Shaping a minibinder for a Paenibacillus Nudix protein

A tyrosine stands out on one helix of our target, a Nudix hydrolase domain-containing protein from Paenibacillus: the starting minibinder's first strand and both its helices converge on that ring. Every structure here, and every effect on binding, is computed rather than measured.

Target sequence: MKSNGRGTLSMIIKKRAQAILIENGRLLMVRHFDTTIGQHYWCLPGGGIEQGEMPEQAVVRELQEETGLTVRITDHLGEQYFAGVSHGYAATVTFAAVAVAGTLALGYDPEHADWDVKFLQEVAWRPIDGLLMDKLERYFFRKRKIILR

Starting binder, 93 residues: MLDLDDIASLTQVFYSSDPEEARELAQEVVEDIKLLAKKYGVEDVSFRVKISRASVSKYDKSGERTYRITIDIPFKANPSVAFIFQFLIFFLF

Predicted starting complex, target first:
């Protein structure tokens, strides 16, 4: 019996918090370049939850850092847990939020540590086509009345 | 209990007013993973699906009951591709 799984895995789990913001039919997204796969991809803004930080606080901080926007959390939407990844996050929590201040601007974090594999390239309000809306409904909204504005 | 030496697994938690949709949700998540695997040339992705009915965690802002639906999907992919799956499954691309 492999005994030592109690609590140890939970103590080393990296956690991410992210947010869904929609304005005028557009979803707030960030584009990263990931050196592990050599590709760009769009995703929700967000990042790692720091020691002593609540997930809601992490979303507000990361949105300010990445996008220049001050946001307010309006709802808790979902959670994902991953095992077996070599880097990144073992848990992600997703919130709905609205922008309450600031002007959209790409965050400045040019270089840090040699272990960084994702580099922020762009922030944008991107159009939501039918496929993207279907995925937002599938994974996050689920017929719930979510405050998005 | 799954052997944690498997390359990757996903536990997706949904908050829904309709707990009966859990099987459909699981099918949709598996199909999304298959599409991502095909897009990135990942071979031999296999799935075992376990669905647990969620306990009520809170009511939504409309006052309707919200159910927490948990879907466990162990699958195998190399660690770099599995890392991408955690971001791309839900914001595609």
């Amino acid at each position: 019996m492999k005994s030592n799984g109690r609590g140890t895995l939970s103590m080393i789990i990296k956690k991410r918090a992210q947010a869904i913001l929609i304005e005028n039919g557009r979803l707030l997204m960030v584009r990263h370049f990931d050196t592990t796969i050599g590709q760009h991809y769009w995703c929700l803004p967000g990042g790692g939850i720091e020691q002593g930080e609540m997930p809601e606080q992490a979303v507000v901080r990361e949105l300010q850092e990445e996008t220049g926007l001050t946001v307010r959390i309006t709802d808790h939407l979902g959670e994902q847990y991953f095992a077996g990844v070599s880097h990144g996050y073992a848990a992600t929590v997703t919130f709905a939020a609205v922008a309450v201040a600031g002007t959209l601007a790409l965050g400045y974090d040019p270089e840090h540590a040699d272990w960084d594999v994702k580099f922020l390239q762009e922030v944008a309000w991107r159009p939501i086509d039918g496929l993207l809306m279907d995925k937002l409904e599938r994974y996050f909204f689920r017929k719930r009345k979510i405050i998005l504005r | 209990m799954l052997d944690l030496d498997d390359i990757a697994s996903l536990t997706q938690v949904f908050y829904s007013s309709d707990p009966e949709e859990a099987r459909e949700l699981a099918q949709e998540v598996v199909e999304d993973i298959k599409l991502l695997a095909k897009k990135y040339g990942v071979e031999d992705v296999s799935f075992r699906v376990k669905i647990s009915r969620a306990s009520v965690s809170k009511y939504d802002k409309s006052g309707e009951r919200t159910y927490r639906i948990t879907i466990d999907i162990p699958f195998k992919a190399n660690p770099s591709v599995a890392f991408i799956f955690q971001f791309l499954i839900f914001f595609l691309f």

That residue is target Tyr139, and a basic stretch from Arg142 to Lys145 follows it. The binder's first strand pairs backbone to backbone with target Glu79, Tyr81 and Ala83, while its second helix reaches the loops around target Ile37 and His87. Every swap is made in the binder, on the best design so far, which we call the baseline.

Q: Does swapping aspartate 3 to glutamate, alanine 8 to phenylalanine, valine 13 to arginine and leucine 92 to tyrosine sacrifice predicted binding strength?

A: Yes, heavily, and no reliable bound arrangement emerges. In the baseline, Val13 lies against target Glu79 and Tyr81, and Leu92 against target Lys135. Larger side chains may crowd these spots, but we cannot single out a swap.

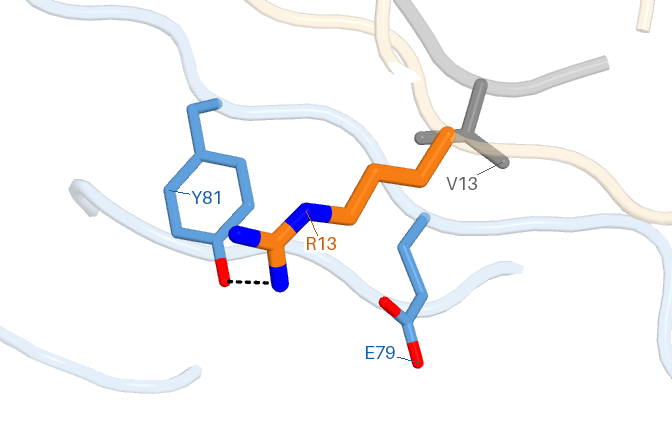
Valine 13 to arginine near target Glu79 and Tyr81, with the old side chain gray, the new one orange and target residues blue. Each close-up shows one of several predicted models, with close polar atoms joined by dashes; the description keeps to bonds found in a majority of the models.

Q: Predict the direction in which glutamate 28 to aspartate, aspartate 60 to arginine, phenylalanine 87 to histidine and phenylalanine 91 to histidine shift affinity.

A: Upward; predicted affinity rises, and this becomes the baseline. The binder repositions. Its residue 91 leaves target Met29 and Leu44 for Tyr41, and its residue 87 releases target Tyr89. Asp28 still meets target Arg138, Arg60 makes no lasting contact, and binder Asp18 gains a salt bridge to target Lys143. The new placement may matter more than any one swap.

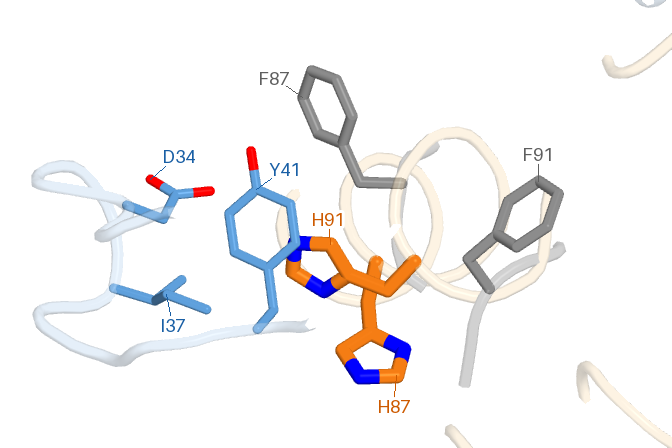
Phenylalanines 87 and 91 to histidine near target Asp34, Ile37 and Tyr41, with the old binder overlaid on the new pose.

Q: How should the variant with glutamate 21 to glutamine and valine 29 to methionine rank in predicted binding?

A: About level with the baseline, which we keep. Gln21, in the first helix, trades a hydrogen bond to the backbone of target Lys143 for one to that of Arg142. Met29 rests on target Tyr139 as valine does, so its extra length apparently adds little.

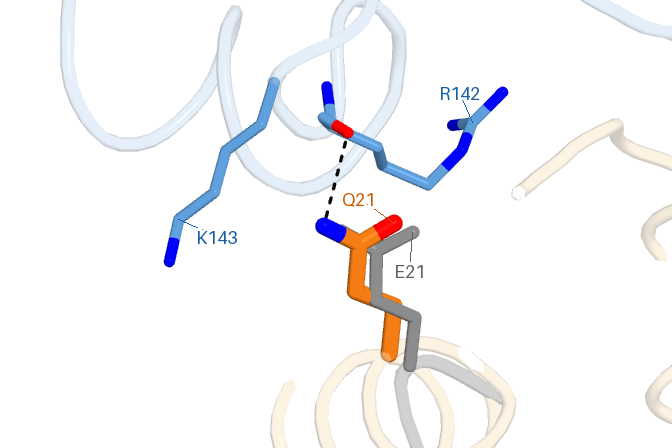
Glutamate 21 to glutamine beside target Arg142 and Lys143.

Q: Can you tell me whether glutamine 86 to lysine damages the modelled interface?

A: No, it is predicted to benefit binding, and we carry it forward. Gln86, in the second helix, hydrogen-bonds to target Asp34; lysine instead reaches the backbone of target Gly84. Binder His87 takes over Asp34, and binder Phe83 settles against target Ser86 and His87. This lone swap earns the credit, perhaps by letting its neighbours fit better.

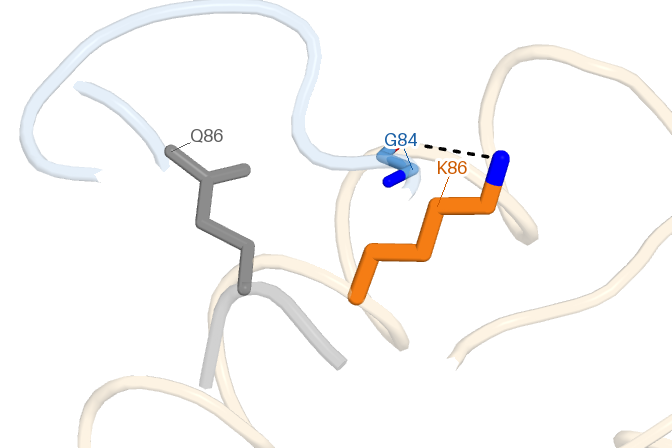
Glutamine 86 to lysine near target Gly84, with the old binder overlaid on the new pose.

Q: Is predicted strength sacrificed by lysine 86 to asparagine with phenylalanine 90 to tryptophan?

A: Yes, it falls, so the baseline stands. The shorter Asn86 loses target Gly84, and Trp90 leaves target Phe82 and Tyr89 for His87. Binder Phe83 also loses its hold, suggesting that the pair unsettles the second helix.

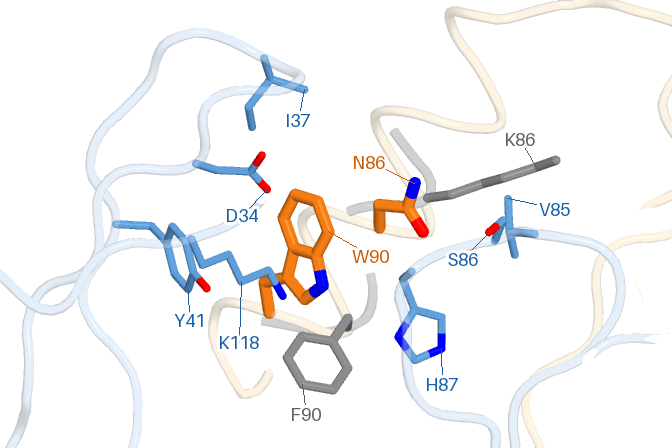
Phenylalanine 90 to tryptophan and lysine 86 to asparagine near target Val85, Ser86 and His87, with the old binder overlaid on the new pose.

Q: Which way does affinity move with tyrosine 15 to phenylalanine, glutamate 24 to lysine, glutamate 64 to serine and leucine 88 to methionine?

A: Downward; affinity is predicted to drop. Without its hydroxyl, residue 15 cannot hydrogen-bond to target His76. Lys24 and Ser64 forfeit salt bridges to target Arg142 and Arg144, and Met88 only grazes target Ile37. Removing acids opposite a basic stretch is a plausible cause, though the losses come together.

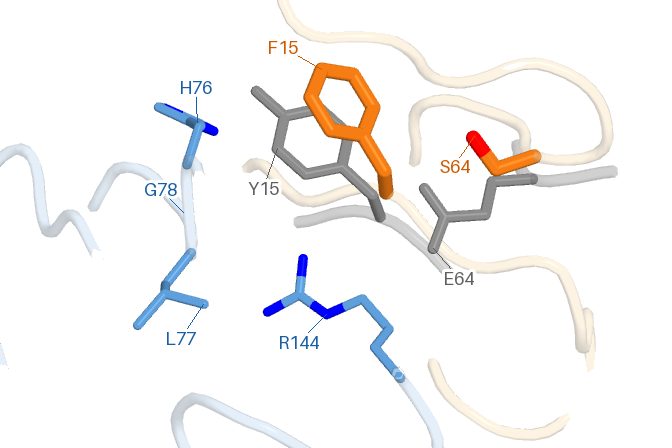
Tyrosine 15 to phenylalanine and glutamate 64 to serine near target His76 and Arg144.

Q: Where should glutamate 21 to aspartate with phenylalanine 90 to arginine rank in predicted binding?

A: Above the baseline, which it replaces. Asp21 forms a salt bridge to target Lys143 in place of a backbone hydrogen bond. Arg90 keeps phenylalanine's contact with target Phe82, adds Val85, and hydrogen-bonds to the target's His87 side chain and the backbone of His87 and Tyr89. Arginine's long stem and hydrogen-donating tip seem suited to this loop, though either swap could contribute.

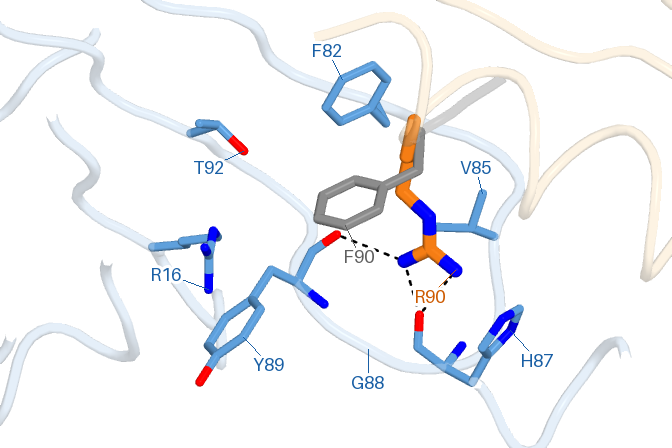
Phenylalanine 90 to arginine among target Phe82, Val85, His87 and Tyr89.

Q: Would you say that serine 9 to glutamate, valine 29 to phenylalanine, lysine 86 to glutamine and leucine 92 to glycine damage the modelled interface?

A: Yes, predicted binding suffers badly. Glu9, Phe29 and Gly92 still meet target Ala83, Tyr139 and Lys135 respectively, but Gln86 loses target Gly84. The binder moves, and its Asp21 and Glu24 let go of target Lys143. Glycine may also loosen the end of the second helix.

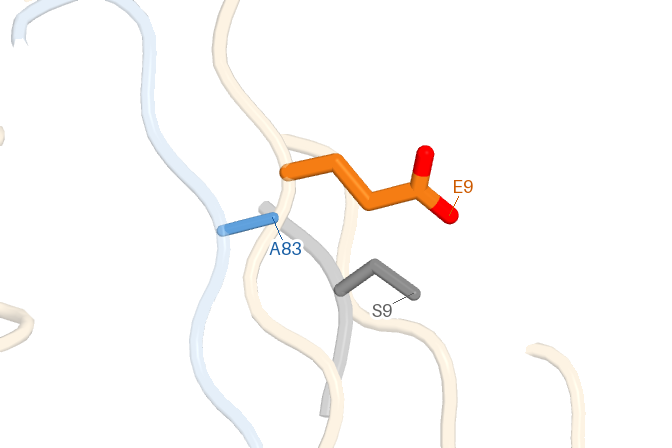
Serine 9 to glutamate beside target Ala83.

Q: Do serine 9 to methionine, valine 13 to aspartate, lysine 86 to leucine and histidine 87 to tyrosine sacrifice predicted strength?

A: Yes, a great deal. Strand pairing survives, but Asp13 puts an acid beside target Glu79, and Leu86 cannot hydrogen-bond to the target's Gly84 as lysine does. Tyr87 keeps target Asp34 but loses target His87, and the binder sits differently. Charge repulsion and lost hydrogen bonds are both suspects.

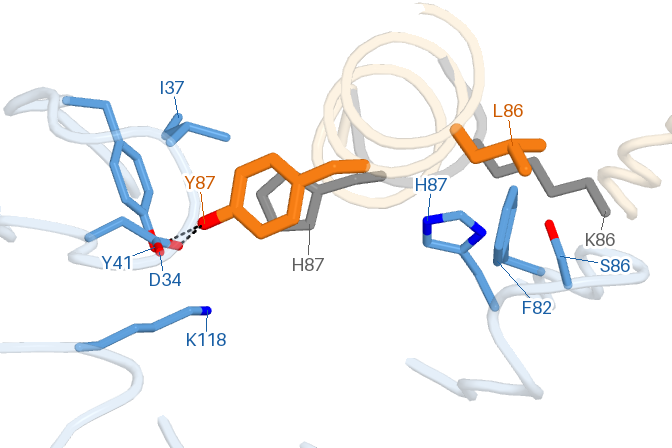
Histidine 87 to tyrosine and lysine 86 to leucine near target Asp34, Ile37, Phe82 and His87.

Q: Predict how aspartate 28 to glutamate shifts affinity.

A: In neither direction; expected affinity is about unchanged, and we keep aspartate. Both acids touch target Arg138, and glutamate adds a salt bridge to Arg142. Binder Lys86 loses its bond to target Gly84 with no net cost, so that bond alone probably does not explain lysine's earlier advantage.

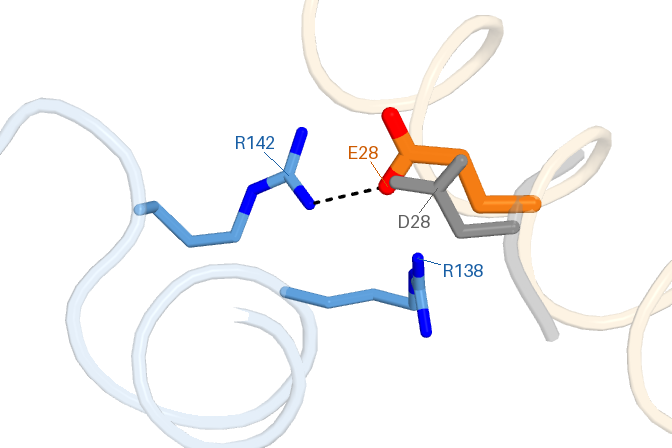
Aspartate 28 to glutamate beside target Arg138 and Arg142.

Q: How should the phenylalanine 83 to asparagine variant rank in predicted binding?

A: Below the baseline. Phe83 leans on target Thr36 and His87, whereas the small, polar asparagine holds on to nothing. Binder His87 also loses its hydrogen bond to target Asp34. The ring probably helps seat the second helix between the two target loops.

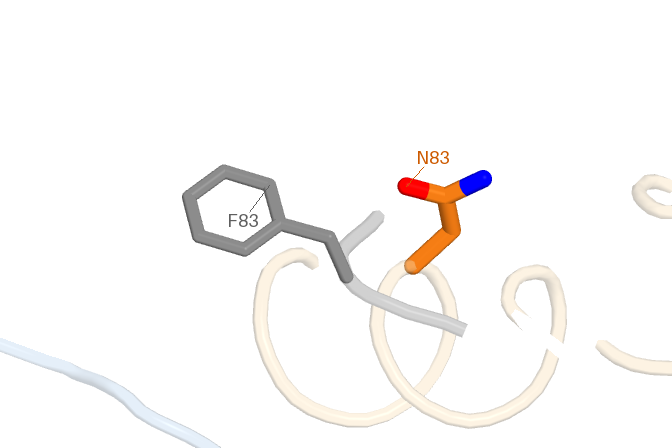
Phenylalanine 83 to asparagine, with the old binder overlaid on the new pose and no target residue close enough to draw.

Q: Can you tell whether glutamine 12 to isoleucine, aspartate 28 to alanine, aspartate 32 to proline and leucine 92 to glutamine harm the modelled interface?

A: Yes, predicted binding suffers severely, and the binder finds no convincing placement. In the baseline, Asp32 forms a salt bridge with target Arg138 and a hydrogen bond with Tyr139, while Asp28 also touches Arg138. Both acids vanish, and proline may distort the first helix, although the other swaps could share the blame.

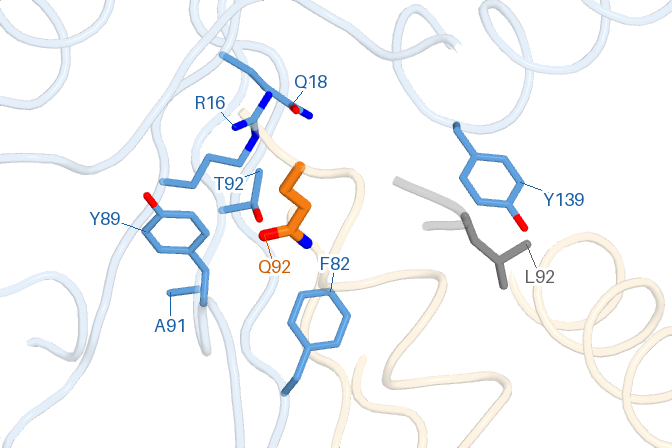
Leucine 92 to glutamine near target Gln18, Phe82 and Tyr139, with the variant overlaid on the earlier design's pose.

Q: Does aspartate 18 to serine sacrifice predicted binding strength?

A: No, strength is roughly preserved, and the baseline stays. This loop residue gives up its salt bridge to target Lys143. Binder Asp21 and Glu24 already pair with that lysine, which probably makes Asp18 dispensable.

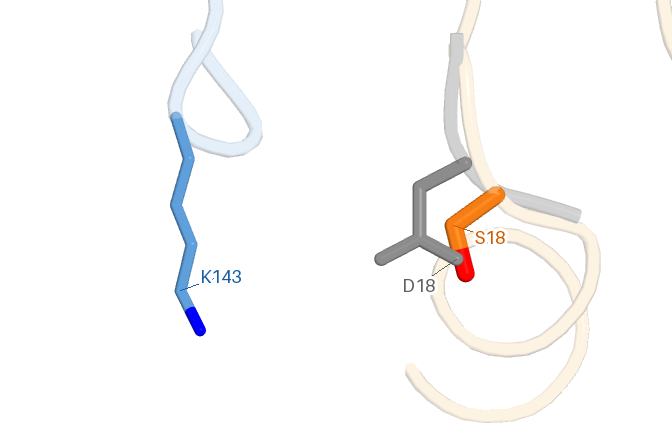
Aspartate 18 to serine near target Lys143.

Q: In which direction do threonine 11 to isoleucine, glutamate 43 to aspartate, histidine 87 to phenylalanine and histidine 91 to glutamine shift affinity?

A: Downward; predicted affinity drops. Ile11 keeps its pairing with target Tyr81, and residue 43 stays clear of the target. Both binder histidines hydrogen-bond to target Asp34 in the baseline, but neither replacement does: Phe87 lies against target Ile37 and Tyr41, and Gln91 keeps only Tyr41. Abandoning Asp34 is the likeliest cost.

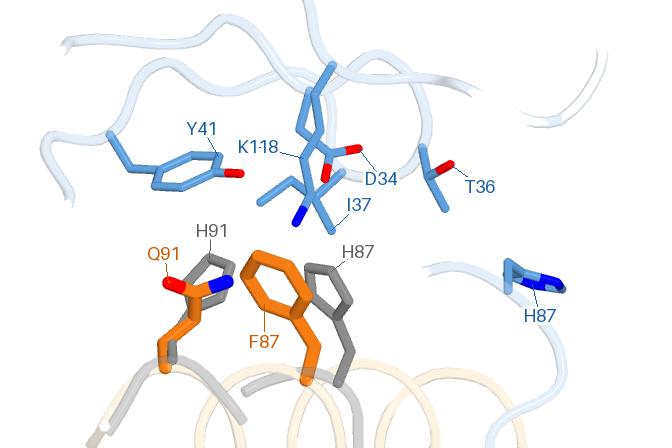
Histidine 87 to phenylalanine and histidine 91 to glutamine near target Asp34, Ile37 and Tyr41.

Q: Where does glutamate 64 to aspartate belong in predicted binding?

A: Below the baseline. The charge is the same, but this shorter loop side chain only brushes target Arg144, and the salt bridge disappears. Binder Lys61 also loses the backbone of target Lys145. Reach evidently matters here, consistent with serine's loss of the same bridge.

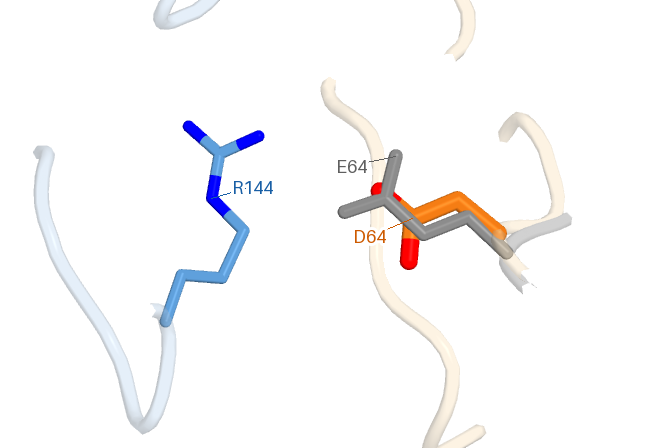
Glutamate 64 to aspartate near target Arg144.

Q: Would you expect threonine 11 to tyrosine with arginine 90 to tyrosine to damage the interface?

A: Yes, predicted binding suffers greatly. Tyr11 stays paired with target Tyr81, but Tyr90 moves to target Arg16 and Tyr41, abandoning arginine's hydrogen bonds. The binder shifts, and its Phe83 leaves target Thr36 and His87. An aromatic ring seems a poor substitute at position 90, though Tyr11 may contribute.

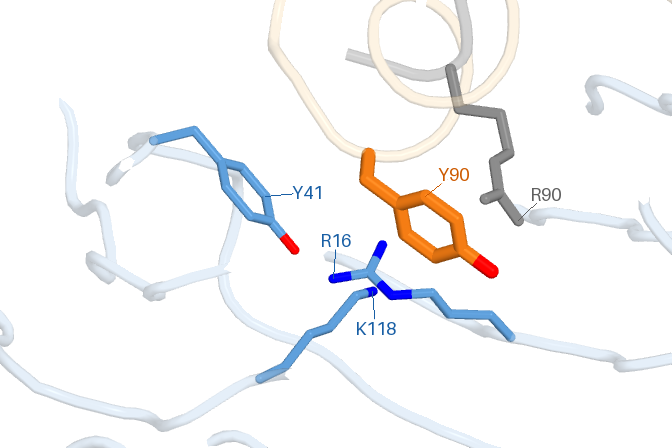
Arginine 90 to tyrosine near target Arg16 and Tyr41, with the old binder overlaid on the new pose.

Q: Do phenylalanine 14 to leucine and lysine 61 to glutamate sacrifice predicted strength?

A: Yes, heavily. Residue 14 makes only glancing contact either way. Lys61, however, forms a salt bridge with target Asp75 and a hydrogen bond to the backbone of target Lys145, and glutamate makes neither. The charge reversal is the clearer suspect, so more acid is not necessarily welcome near the basic stretch.

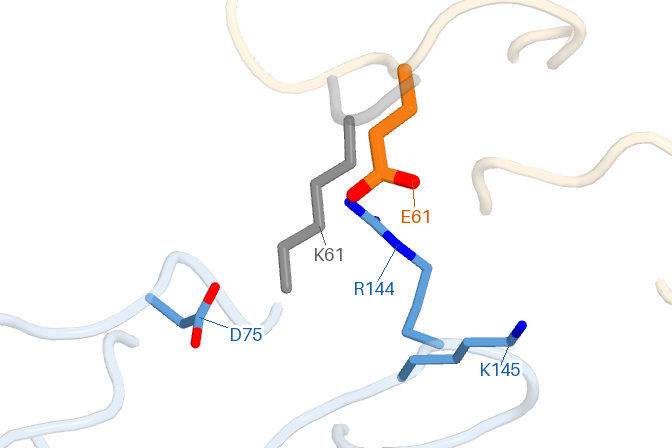
Lysine 61 to glutamate near target Asp75, Arg144 and Lys145.

Q: Predict the shift in affinity from phenylalanine 83 to tryptophan with leucine 92 to arginine.

A: Sharply downward; affinity is expected to plunge. The bulkier Trp83 leaves target Thr36 and His87 for Ile37. Arg92 loses a backbone hydrogen bond to target Lys135 and brings a like charge near it. Either swap could be responsible.

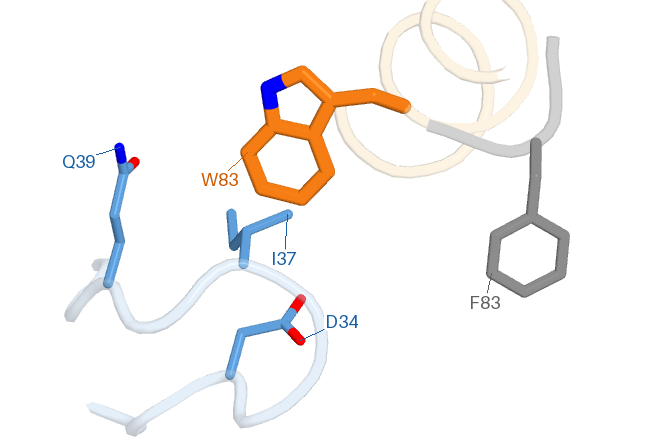
Phenylalanine 83 to tryptophan near target Asp34, Ile37 and Gln39.

The best design overall is the baseline that gained Asp21 and Arg90, and it also carries Asp28, Arg60, Lys86, His87 and His91. It has a confidently modelled interface and is predicted to bind far better than the start.

Final binder: MLDLDDIASLTQVFYSSDPEDARELAQDVVEDIKLLAKKYGVEDVSFRVKISRASVSKYRKSGERTYRITIDIPFKANPSVAFIFKHLIRHLF

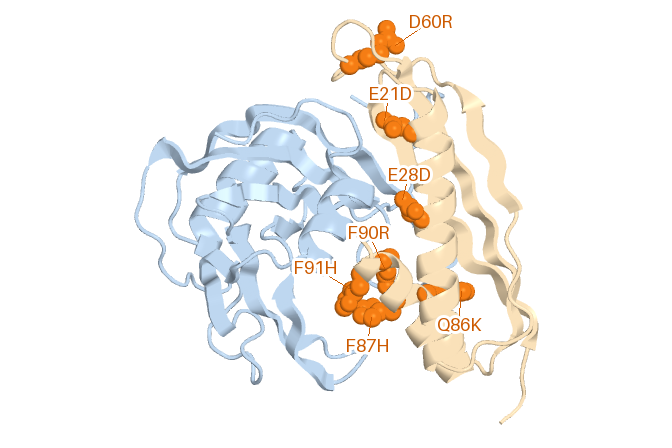
The final complex, with the target pale blue, the binder pale orange and side chains that differ from the start as orange spheres.

So what does this target want? The predictions favor a strand that pairs with target Glu79, Tyr81 and Ala83 through binder residues 13, 11 and 9. On the first helix, they favor Val29 and Asp32 at target Tyr139, with acids facing Arg138 and Lys143; either acid serves at position 28, and Asp18 is optional. In the binder's loop, they favor positive Lys61 opposite target Asp75 and the full length of Glu64 opposite target Arg144.

On the second helix, they favor Phe83 against target Thr36 and His87, lysine at 86, histidines at 87 and 91 for target Asp34, and Arg90 to hydrogen-bond with the target loop from His87 to Tyr89.

The clearest things to avoid, each tested alone, are a small polar residue at binder position 83 and a shorter acid at 64. Combined swaps also caution against charge at 13, proline at 32, acid at 61, tryptophan or tyrosine at 90, and replacing Leu92, although none of those changes is tested on its own.